Scientist: The target is a cupredoxin domain-containing protein from an unclassified Haladaptatus, possibly just one domain: MVQTTTRRRLLQSSGLLFVAATAGCTGGGSDDGGGDGAPAASFTLGGETSGWQGQSPDEIAETTNPTLQLTAGETYELTWENLDGMEHELIIEDGNGSELEATESNDEKGATESITFEATSEMASYYCEYHPEQMRGSVEVSEE

The starting binder is a nanobody: EVQLVESGGGLVQAGGSLRLSCVASGIITDSDYNAWYRQPPGNERDWVATIWKDKTAYADSVKGRFTVSRDNAKNTLYLQMNSLEPEDTATYYCWDYRNKIWGQGTLVTVSS

The two are predicted to dock like this:
């Protein structure tokens, strides 16, 4: 039986910020902050029933259920790859358990799902709809 | 209302085997997500194994030693535990995602 749906990896933008300021830039360069349509960061996770596996960027690589550190008002992309063929769906929730963002679900090893979202100070955790205890990580949102 | 009842726990020496059963009072189908968890004394509950359709998944600490299965005709989930180690000592719970219910647990004690 042939896999009927194959999803390509979504393009990851490397929009990145940093402190340079700007303070010295007389060349007129513009900030590439997340507000220009490019995300401030793109996170990639692996979905396994044992836990979300950090893949990129390096700060979360090889970490199970990594904490995502976001800045309120910035745009982020989050992509996960199904690593074990169980059904998974990534949900971002607030501190009261209310859903704020969600990917689609899939149950096919190697398939990916992605969302692009604006970080809000309400965001507290992300988790799998089907495995909410062992596939759960924290979201920490700082002010701009 | 669906209830889950685990049985088959007990005291066993390291290296031994046990088979746990979890009988549901309602119908279990292949589309249901069912799992085994365990709670070691004084610790939080840990995931052990999941079964859904013809797929299974295991915690790293039990891979190769534990096997989850179910018999839908009997509304029963099983956990075959081989090569038991003292670290496997825990109360074992079955879980049904559809109804969001836990069983009452069965104690497994592995002596060295």
């Amino acid at each position: 039986m042939v896999q009927t749906t194959t999803r390509r990896r979504l393009l990851q933008s490397s929009g990145l910020l940093f402190v340079a300021a700007t303070a010295g830039c007389t060349g007129g360069g513009s900030d590439d902050g997340g507000g220009d349509g490019a995300p401030a960061a793109s996170f990639t996770l692996g979905g396994e029933t044992s836990g979300w596996q950090g893949q990129s960027p390096d700060e979360i690589a090889e970490t199970t259920n990594p904490t995502l550190q976001l800045t309120a008002g910035e745009t982020y992309e989050l992509t996960w790859e199904n690593l074990d063929g169980m059904e998974h769906e990534l949900i971002i929730e607030d501190g009261n358990g209310s859903e704020l963002e969600a990917t689609e679900s899939n149950d096919e090893k190697g398939a990916t799902e992605s969302i692009t979202f604006e970080a809000t100070s309400e965001m507290a955790s992300y988790y799998c709809e089907y495995h909410p205890e062992q596939m759960r990580g924290s979201v920490e949102v700082s002010e701009e | 209302e669906v209830q889950l009842v685990e049985s088959g726990g007990g005291l066993v020496q390291a290296g031994g085997s046990l088979r746990l059963s979890c009988v549901a009072s309602g119908i279990i189908t292949d589309s249901d997500y069912n799992a085994w968890y365990r709670q070691p004394p004084g610790n939080e509950r840990d995931w052990v194994a999941t079964i859904w359709k013809d797929k299974t998944a295991y915690a790293d600490s039990v891979k190769g030693r534990f096997t989850v299965s179910r018999d839908n005709a009997k509304n029963t989930l099983y956990l075959q535990m081989n090569s038991l180690e003292p670290e496997d000592t825990a109360t074992y719970y079955c879980w049904d995602y559809r109804n969001k219910i836990w069983g009452q647990g069965t104690l497994v004690t592995v002596s060295s």

Numbering runs sequentially along each chain. Where do they meet?

Colleague: On target loops comprising T49, S50, G85 to E87, D107 and E129 to Q134. All structures and binding outcomes here are computed, with nothing measured experimentally.

Scientist: The first mutant combines Y33D in the binder's CDR1 with K53S, K55F and A57T in CDR2. What do the original residues touch?

Colleague: Y33 hydrogen-bonds to the target's E87 backbone and rests against E87, Y130 and H131. K53 grazes target D107, K55 hydrogen-bonds to the G85 and D107 backbones, and A57 meets T49. Predicted binding is reduced, with no reliable pose. Removing two lysines and adding aspartate may suit this acidic site poorly.

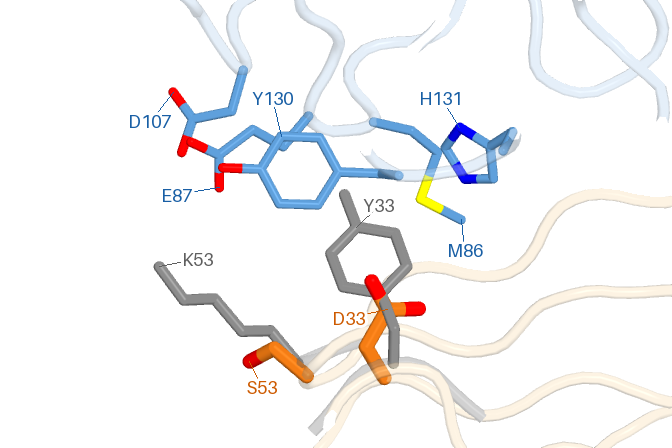
Y33D and K53S overlaid on the starting pose near E87 and D107, with old side chains gray, new ones orange and target residues blue. The close-ups each come from a single predicted structure, whose polar contacts are dashed; a bond that most other predictions lack is treated as absent in the text.

Scientist: What about Y33H and A57F, at the contacts with target E87 and T49?

Colleague: The pair is expected to hurt, and its placement is uncertain. Phenylalanine may crowd the space alanine occupies.

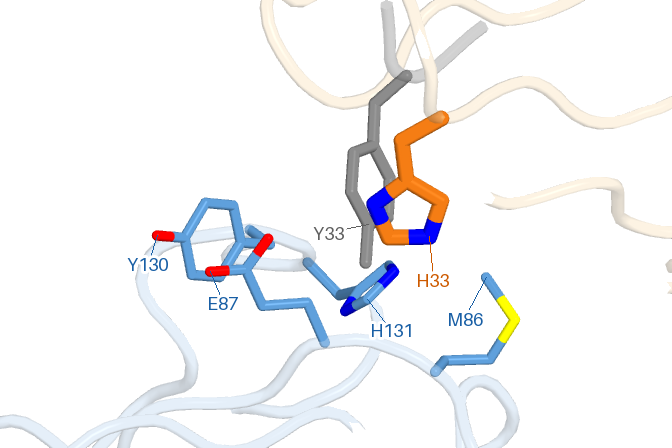
Y33H beside target E87, Y130 and H131.

Scientist: And T56V with Y97F?

Colleague: T56 brushes target M86, while Y97, in CDR3, hydrogen-bonds to target E129 and leans on Y130. This mutant is predicted to bind worse and has no dependable pose. Both substitutions remove a hydroxyl, but either could be responsible.

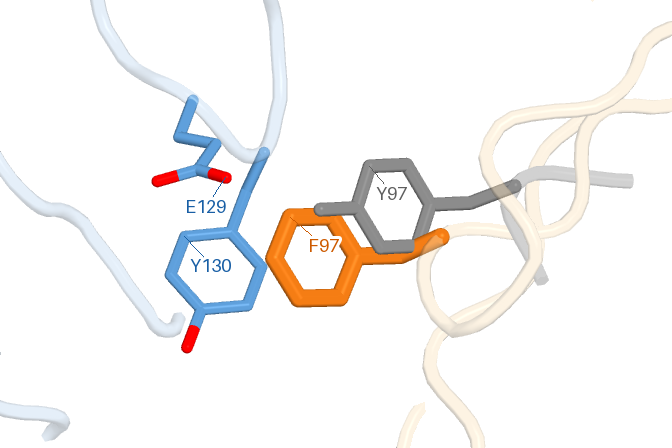
Y97F beside target E129 and Y130.

Scientist: Suppose we combine T29I, S31D, W52L and Y97H?

Colleague: T29 and S31, in CDR1, make no lasting contact. W52, in CDR2, covers target M86, E87 and D107, and Y97 reaches E129. The set is computed to be unfavorable. Without a trustworthy pose, the cause is unclear.

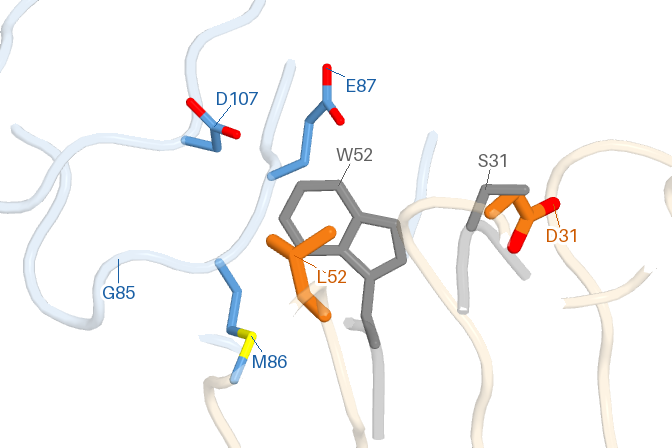
W52L and S31D with target M86, E87 and D107.

Scientist: How about Y33F, T50V, K53Q and K55V?

Colleague: T50, in CDR2, skims target T49, M86 and H131, while the others touch the region around E87 and D107. Predicted binding is reduced and the docking is unresolved. Losing both positive charges could contribute.

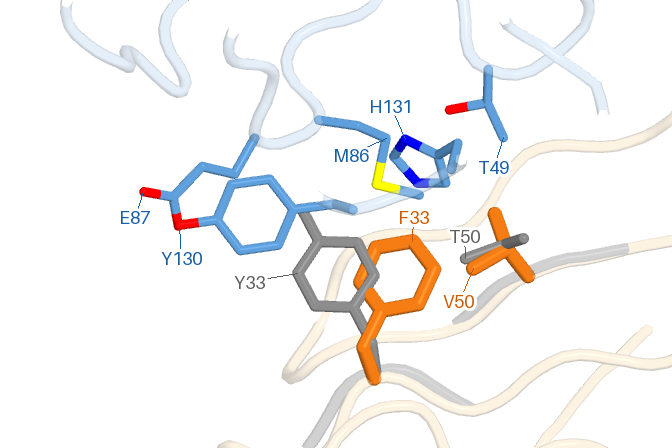
Y33F and T50V overlaid on the starting pose near target T49, E87 and H131.

Scientist: What do Y33W, K53P, K55R and Y97D do?

Colleague: They replace residues touching target E87, D107, G85 and E129. Together they are expected to hurt, and no clear pose emerges. Proline may distort CDR2, and aspartate could repel E129.

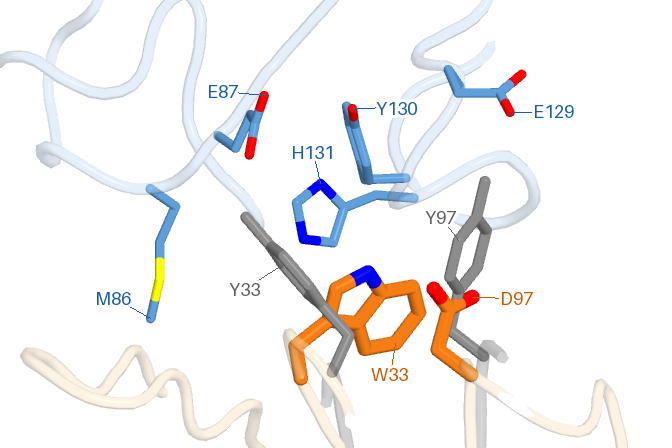
Y33W and Y97D overlaid on the starting pose near target E87, E129 and Y130.

Scientist: Take T50V with W52R, where both old residues touch target M86.

Colleague: That is computed to be unfavorable, with no settled arrangement. Despite the nearby acids, arginine may be a poor partner for the nonpolar methionine.

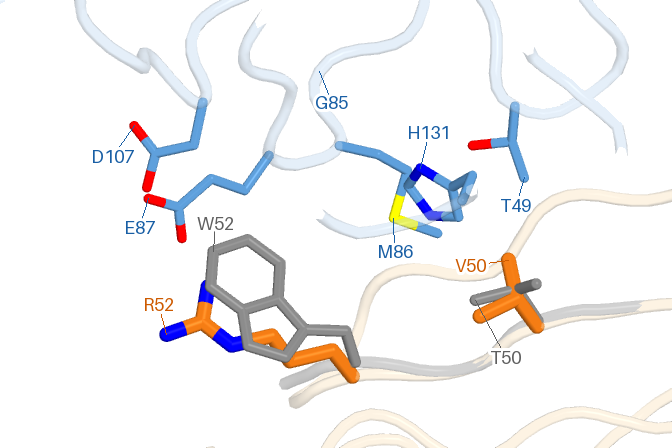
W52R and T50V overlaid on the starting pose near target M86, E87 and D107.

Scientist: What if Y33A and Y97S shrink the two tyrosines flanking target Y130?

Colleague: The mutant is predicted to bind worse and cannot be placed reliably. Removing both rings may leave Y130 too little to rest against.

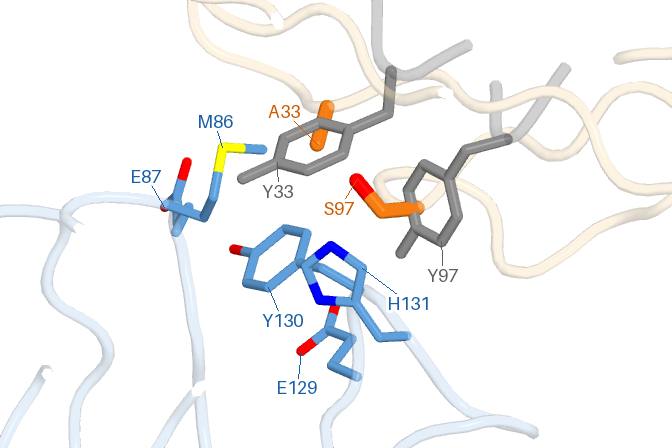
Y33A and Y97S with target E87, E129 and Y130.

Scientist: And Y33R, T50N, W52Y and K55F?

Colleague: The original residues surround target M86 and E87. Predicted binding is reduced. The pose is doubtful, so contacts cannot explain why.

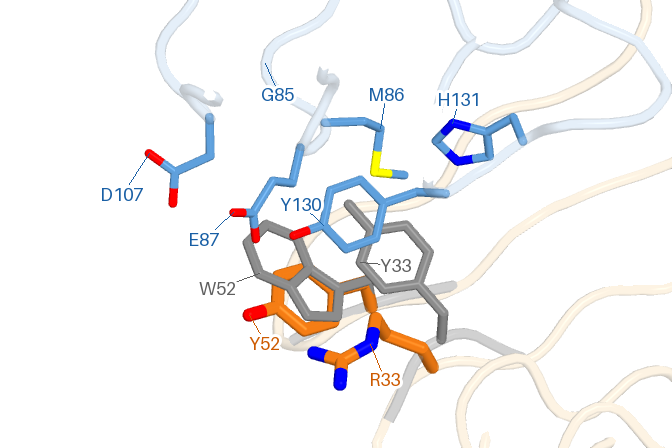
Y33R and W52Y overlaid on the starting pose near target M86, E87 and Y130.

Scientist: Y33S and K55D both replace residues that hydrogen-bond to the target's backbone. What happens?

Colleague: They are expected to hurt, leaving the geometry undefined. Aspartate cannot donate hydrogen bonds as lysine does, and it may repel target D107.

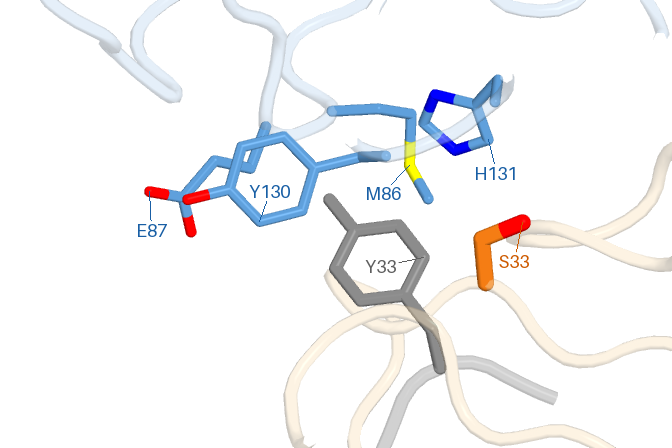
Y33S beside target E87, Y130 and H131.

Scientist: Consider T50F, W52K, K55Y and A57F, on the CDR2 face touching target T49, M86 and D107.

Colleague: This is computed to be unfavorable, without a credible pose. Three new rings may overcrowd that face.

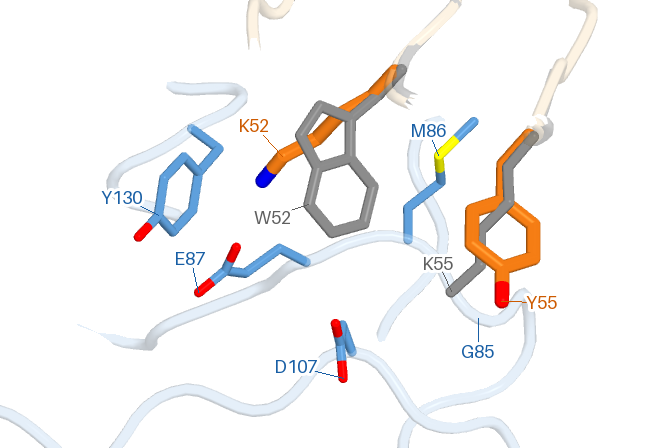
W52K and K55Y overlaid on the starting pose near target M86, E87 and D107.

Scientist: What about K53A and T56F, where the old residues only graze target D107 and M86?

Colleague: Predicted binding is reduced and the orientation is uncertain. Even these peripheral residues may matter, perhaps through charge or loop shape.

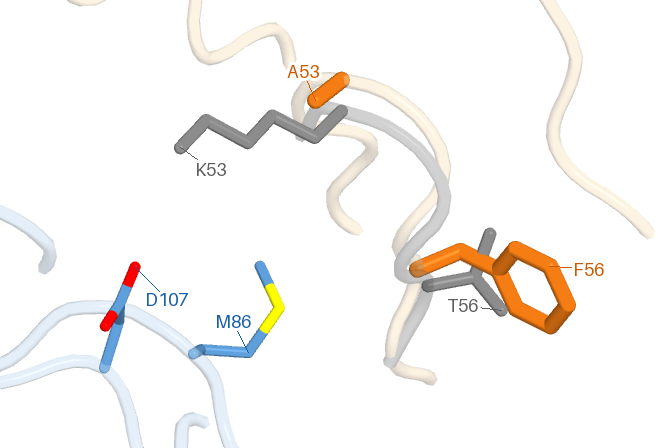
T56F and K53A with target M86 and D107.

Scientist: And T56V with Y97L, at the contacts with target M86, E129 and Y130?

Colleague: The mutant is predicted to bind worse, with no firm placement. The two substitutions' effects cannot be separated.

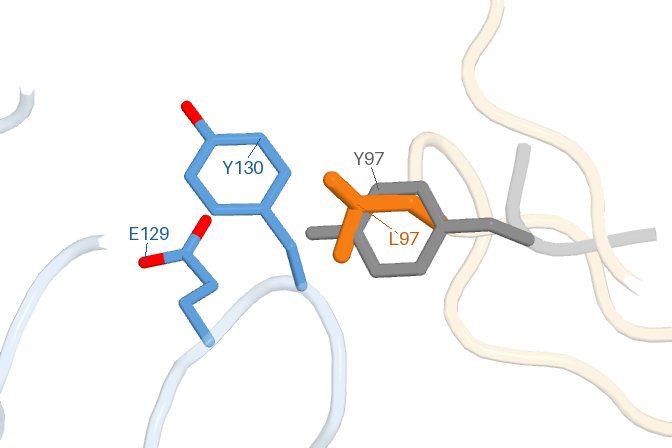
Y97L beside target E129 and Y130.

Scientist: How do Y33S, K55R, T56S and A57L fare?

Colleague: The old residues touch target E87, G85, M86 and T49. The combination is expected to hurt and gives no convincing pose. Keeping a positive charge at binder position 55 is not enough here, and the starting design remains the current lead.

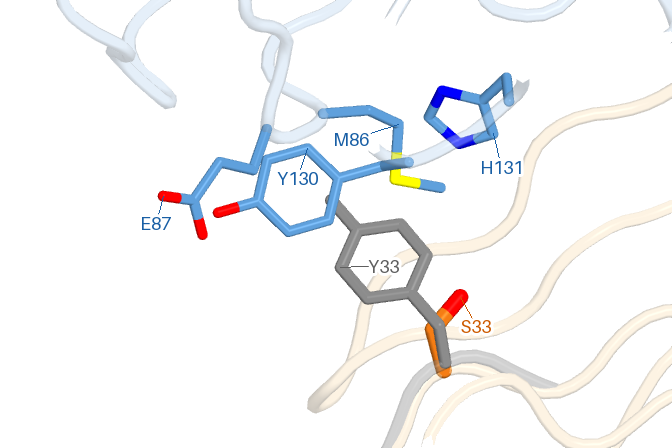
Y33S overlaid on the starting pose near target E87, Y130 and H131.

Scientist: What about Y33V and W52I, replacing the two rings that lie against target E87?

Colleague: Predicted binding is improved, and this becomes the current lead. V33 makes no steady contact, while I52 keeps target M86 and E87 but releases D107. Binder T50 now presses on H131, K55 stops resting against G85, and Y97 loses its hydrogen bond to E129. The lost contacts do not explain the gain, though smaller nonpolar side chains may let the surfaces fit more easily.

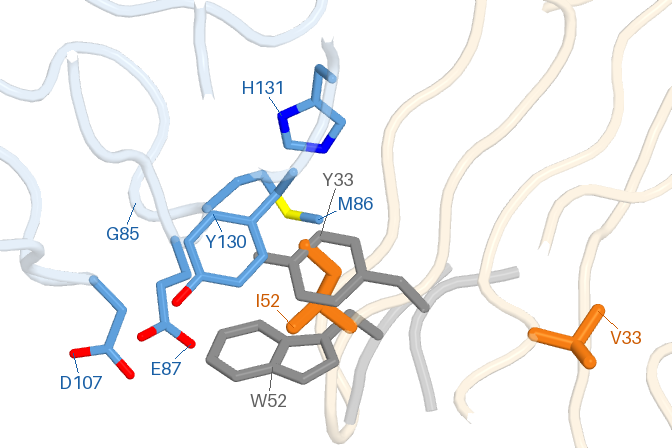
W52I and Y33V with target M86, E87, Y130 and H131.

Scientist: On that lead, what do K55Y and T56W do?

Colleague: K55 still hydrogen-bonds to the target's G85 and D107 backbones, and T56 brushes M86. The mutant is predicted to bind far worse, with no reliable pose, so it is dropped. Losing lysine's amino group probably costs those bonds, and two large rings may crowd the loop.

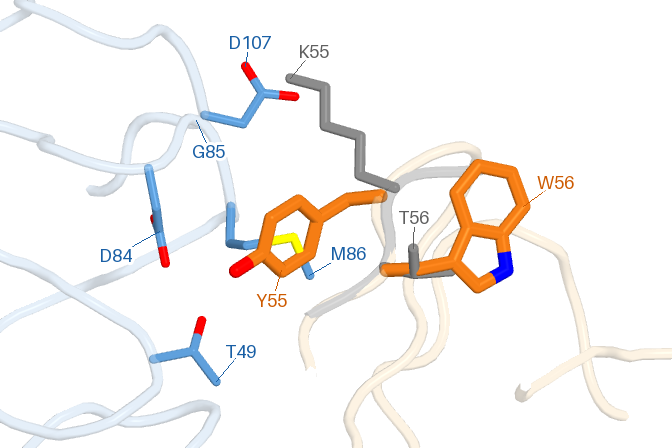
K55Y and T56W overlaid on the lead's pose near target G85, M86 and D107.

Scientist: And Y97L with I101L, both in CDR3?

Colleague: In the current lead, Y97 only leans on target Y130, and I101 has no lasting contact. Predicted binding is greatly improved, so both carry forward. L97 touches Y130 and P132, while L101 stays off the interface. Binder T50 loses its fit against H131, and I52 leaves E87.

Leucine plausibly suits the tyrosine and proline rings, and there is no longer an E129 hydrogen bond to sacrifice. Y97L also appears in the unfavorable mutant with T56V, so its companion substitution or the background seems to matter.

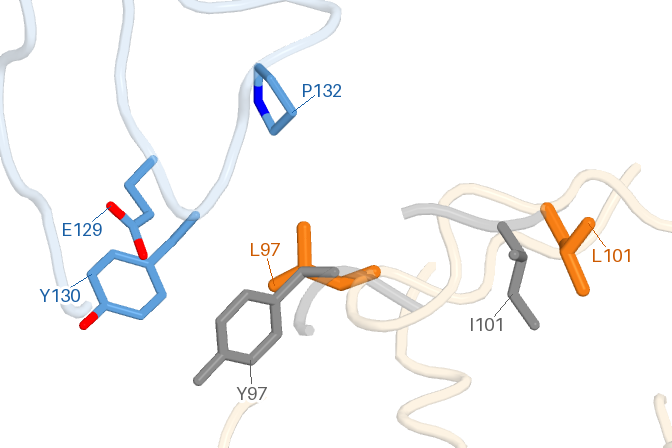
Y97L and I101L with target E129, Y130 and P132.

Scientist: What about T29L, S31D, V33G and I52L?

Colleague: The three CDR1 residues have no steady contact, and I52 touches only target M86. The set is computed to be favorable and becomes the current lead. The CDR1 replacements still make no steady contact, but L52 reaches M86, E87 and Y130. Binder K55 gives up a salt bridge to D107.

Leucine's shape may fit better, perhaps with room freed by G33. That dependence is plausible because L52 and D31 also occur in an unfavorable mutant that retains Y33, but no substitution is isolated.

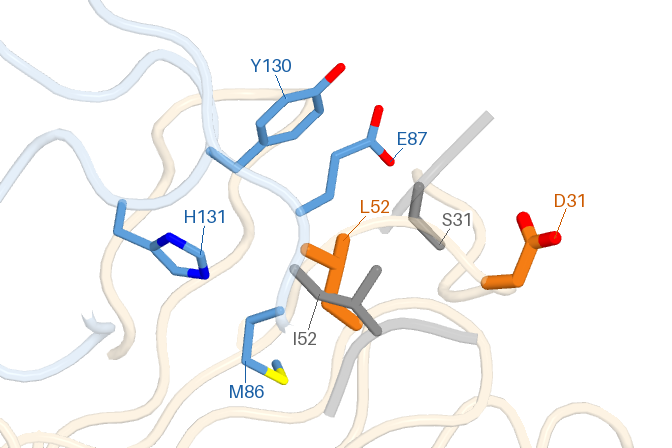
I52L and S31D with target M86, E87, Y130 and H131.

Scientist: Which design is best overall?

Colleague: That one, carrying T29L, S31D, Y33G, W52L, Y97L and I101L relative to the start. It is predicted to bind far better, with a confidently modelled interface: EVQLVESGGGLVQAGGSLRLSCVASGIILDDDGNAWYRQPPGNERDWVATILKDKTAYADSVKGRFTVSRDNAKNTLYLQMNSLEPEDTATYYCWDLRNKLWGQGTLVTVSS

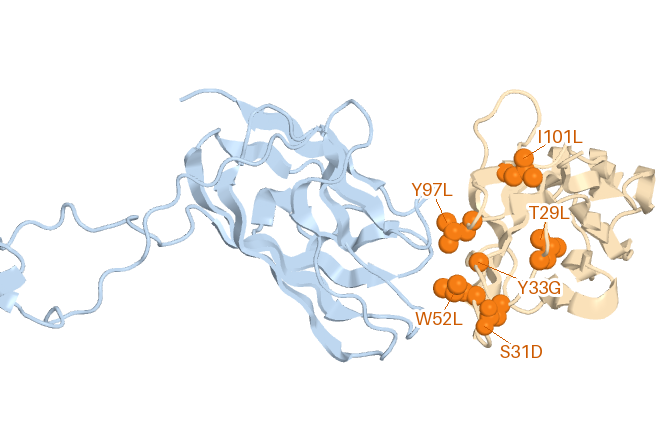
The final complex, with the target pale blue, the binder pale orange and side chains differing from the start as orange spheres.

Scientist: So what does this target want from a binder?

Colleague: The predictions favor medium-sized nonpolar side chains at binder positions 52 and 97, with leucines against target M86, E87, Y130 and P132, alongside a small residue at 33. They favor keeping two binder lysines: K53 forms a salt bridge with target E87, and K55 hydrogen-bonds to the G85 and D107 backbones.

The binder's small A57 fits against target T49 and M86. Its aromatic residues carry the rest, with W47 on T49, S50 and Q134, Y37 hydrogen-bonding to Q134, and Y37, W95 and W102 against E133, although these four positions are never varied.

Since substitutions always come in groups, the cautions are tentative. The predictions argue against replacing either lysine, putting a charge at 52, or adding bulk at 50, 56 or 57.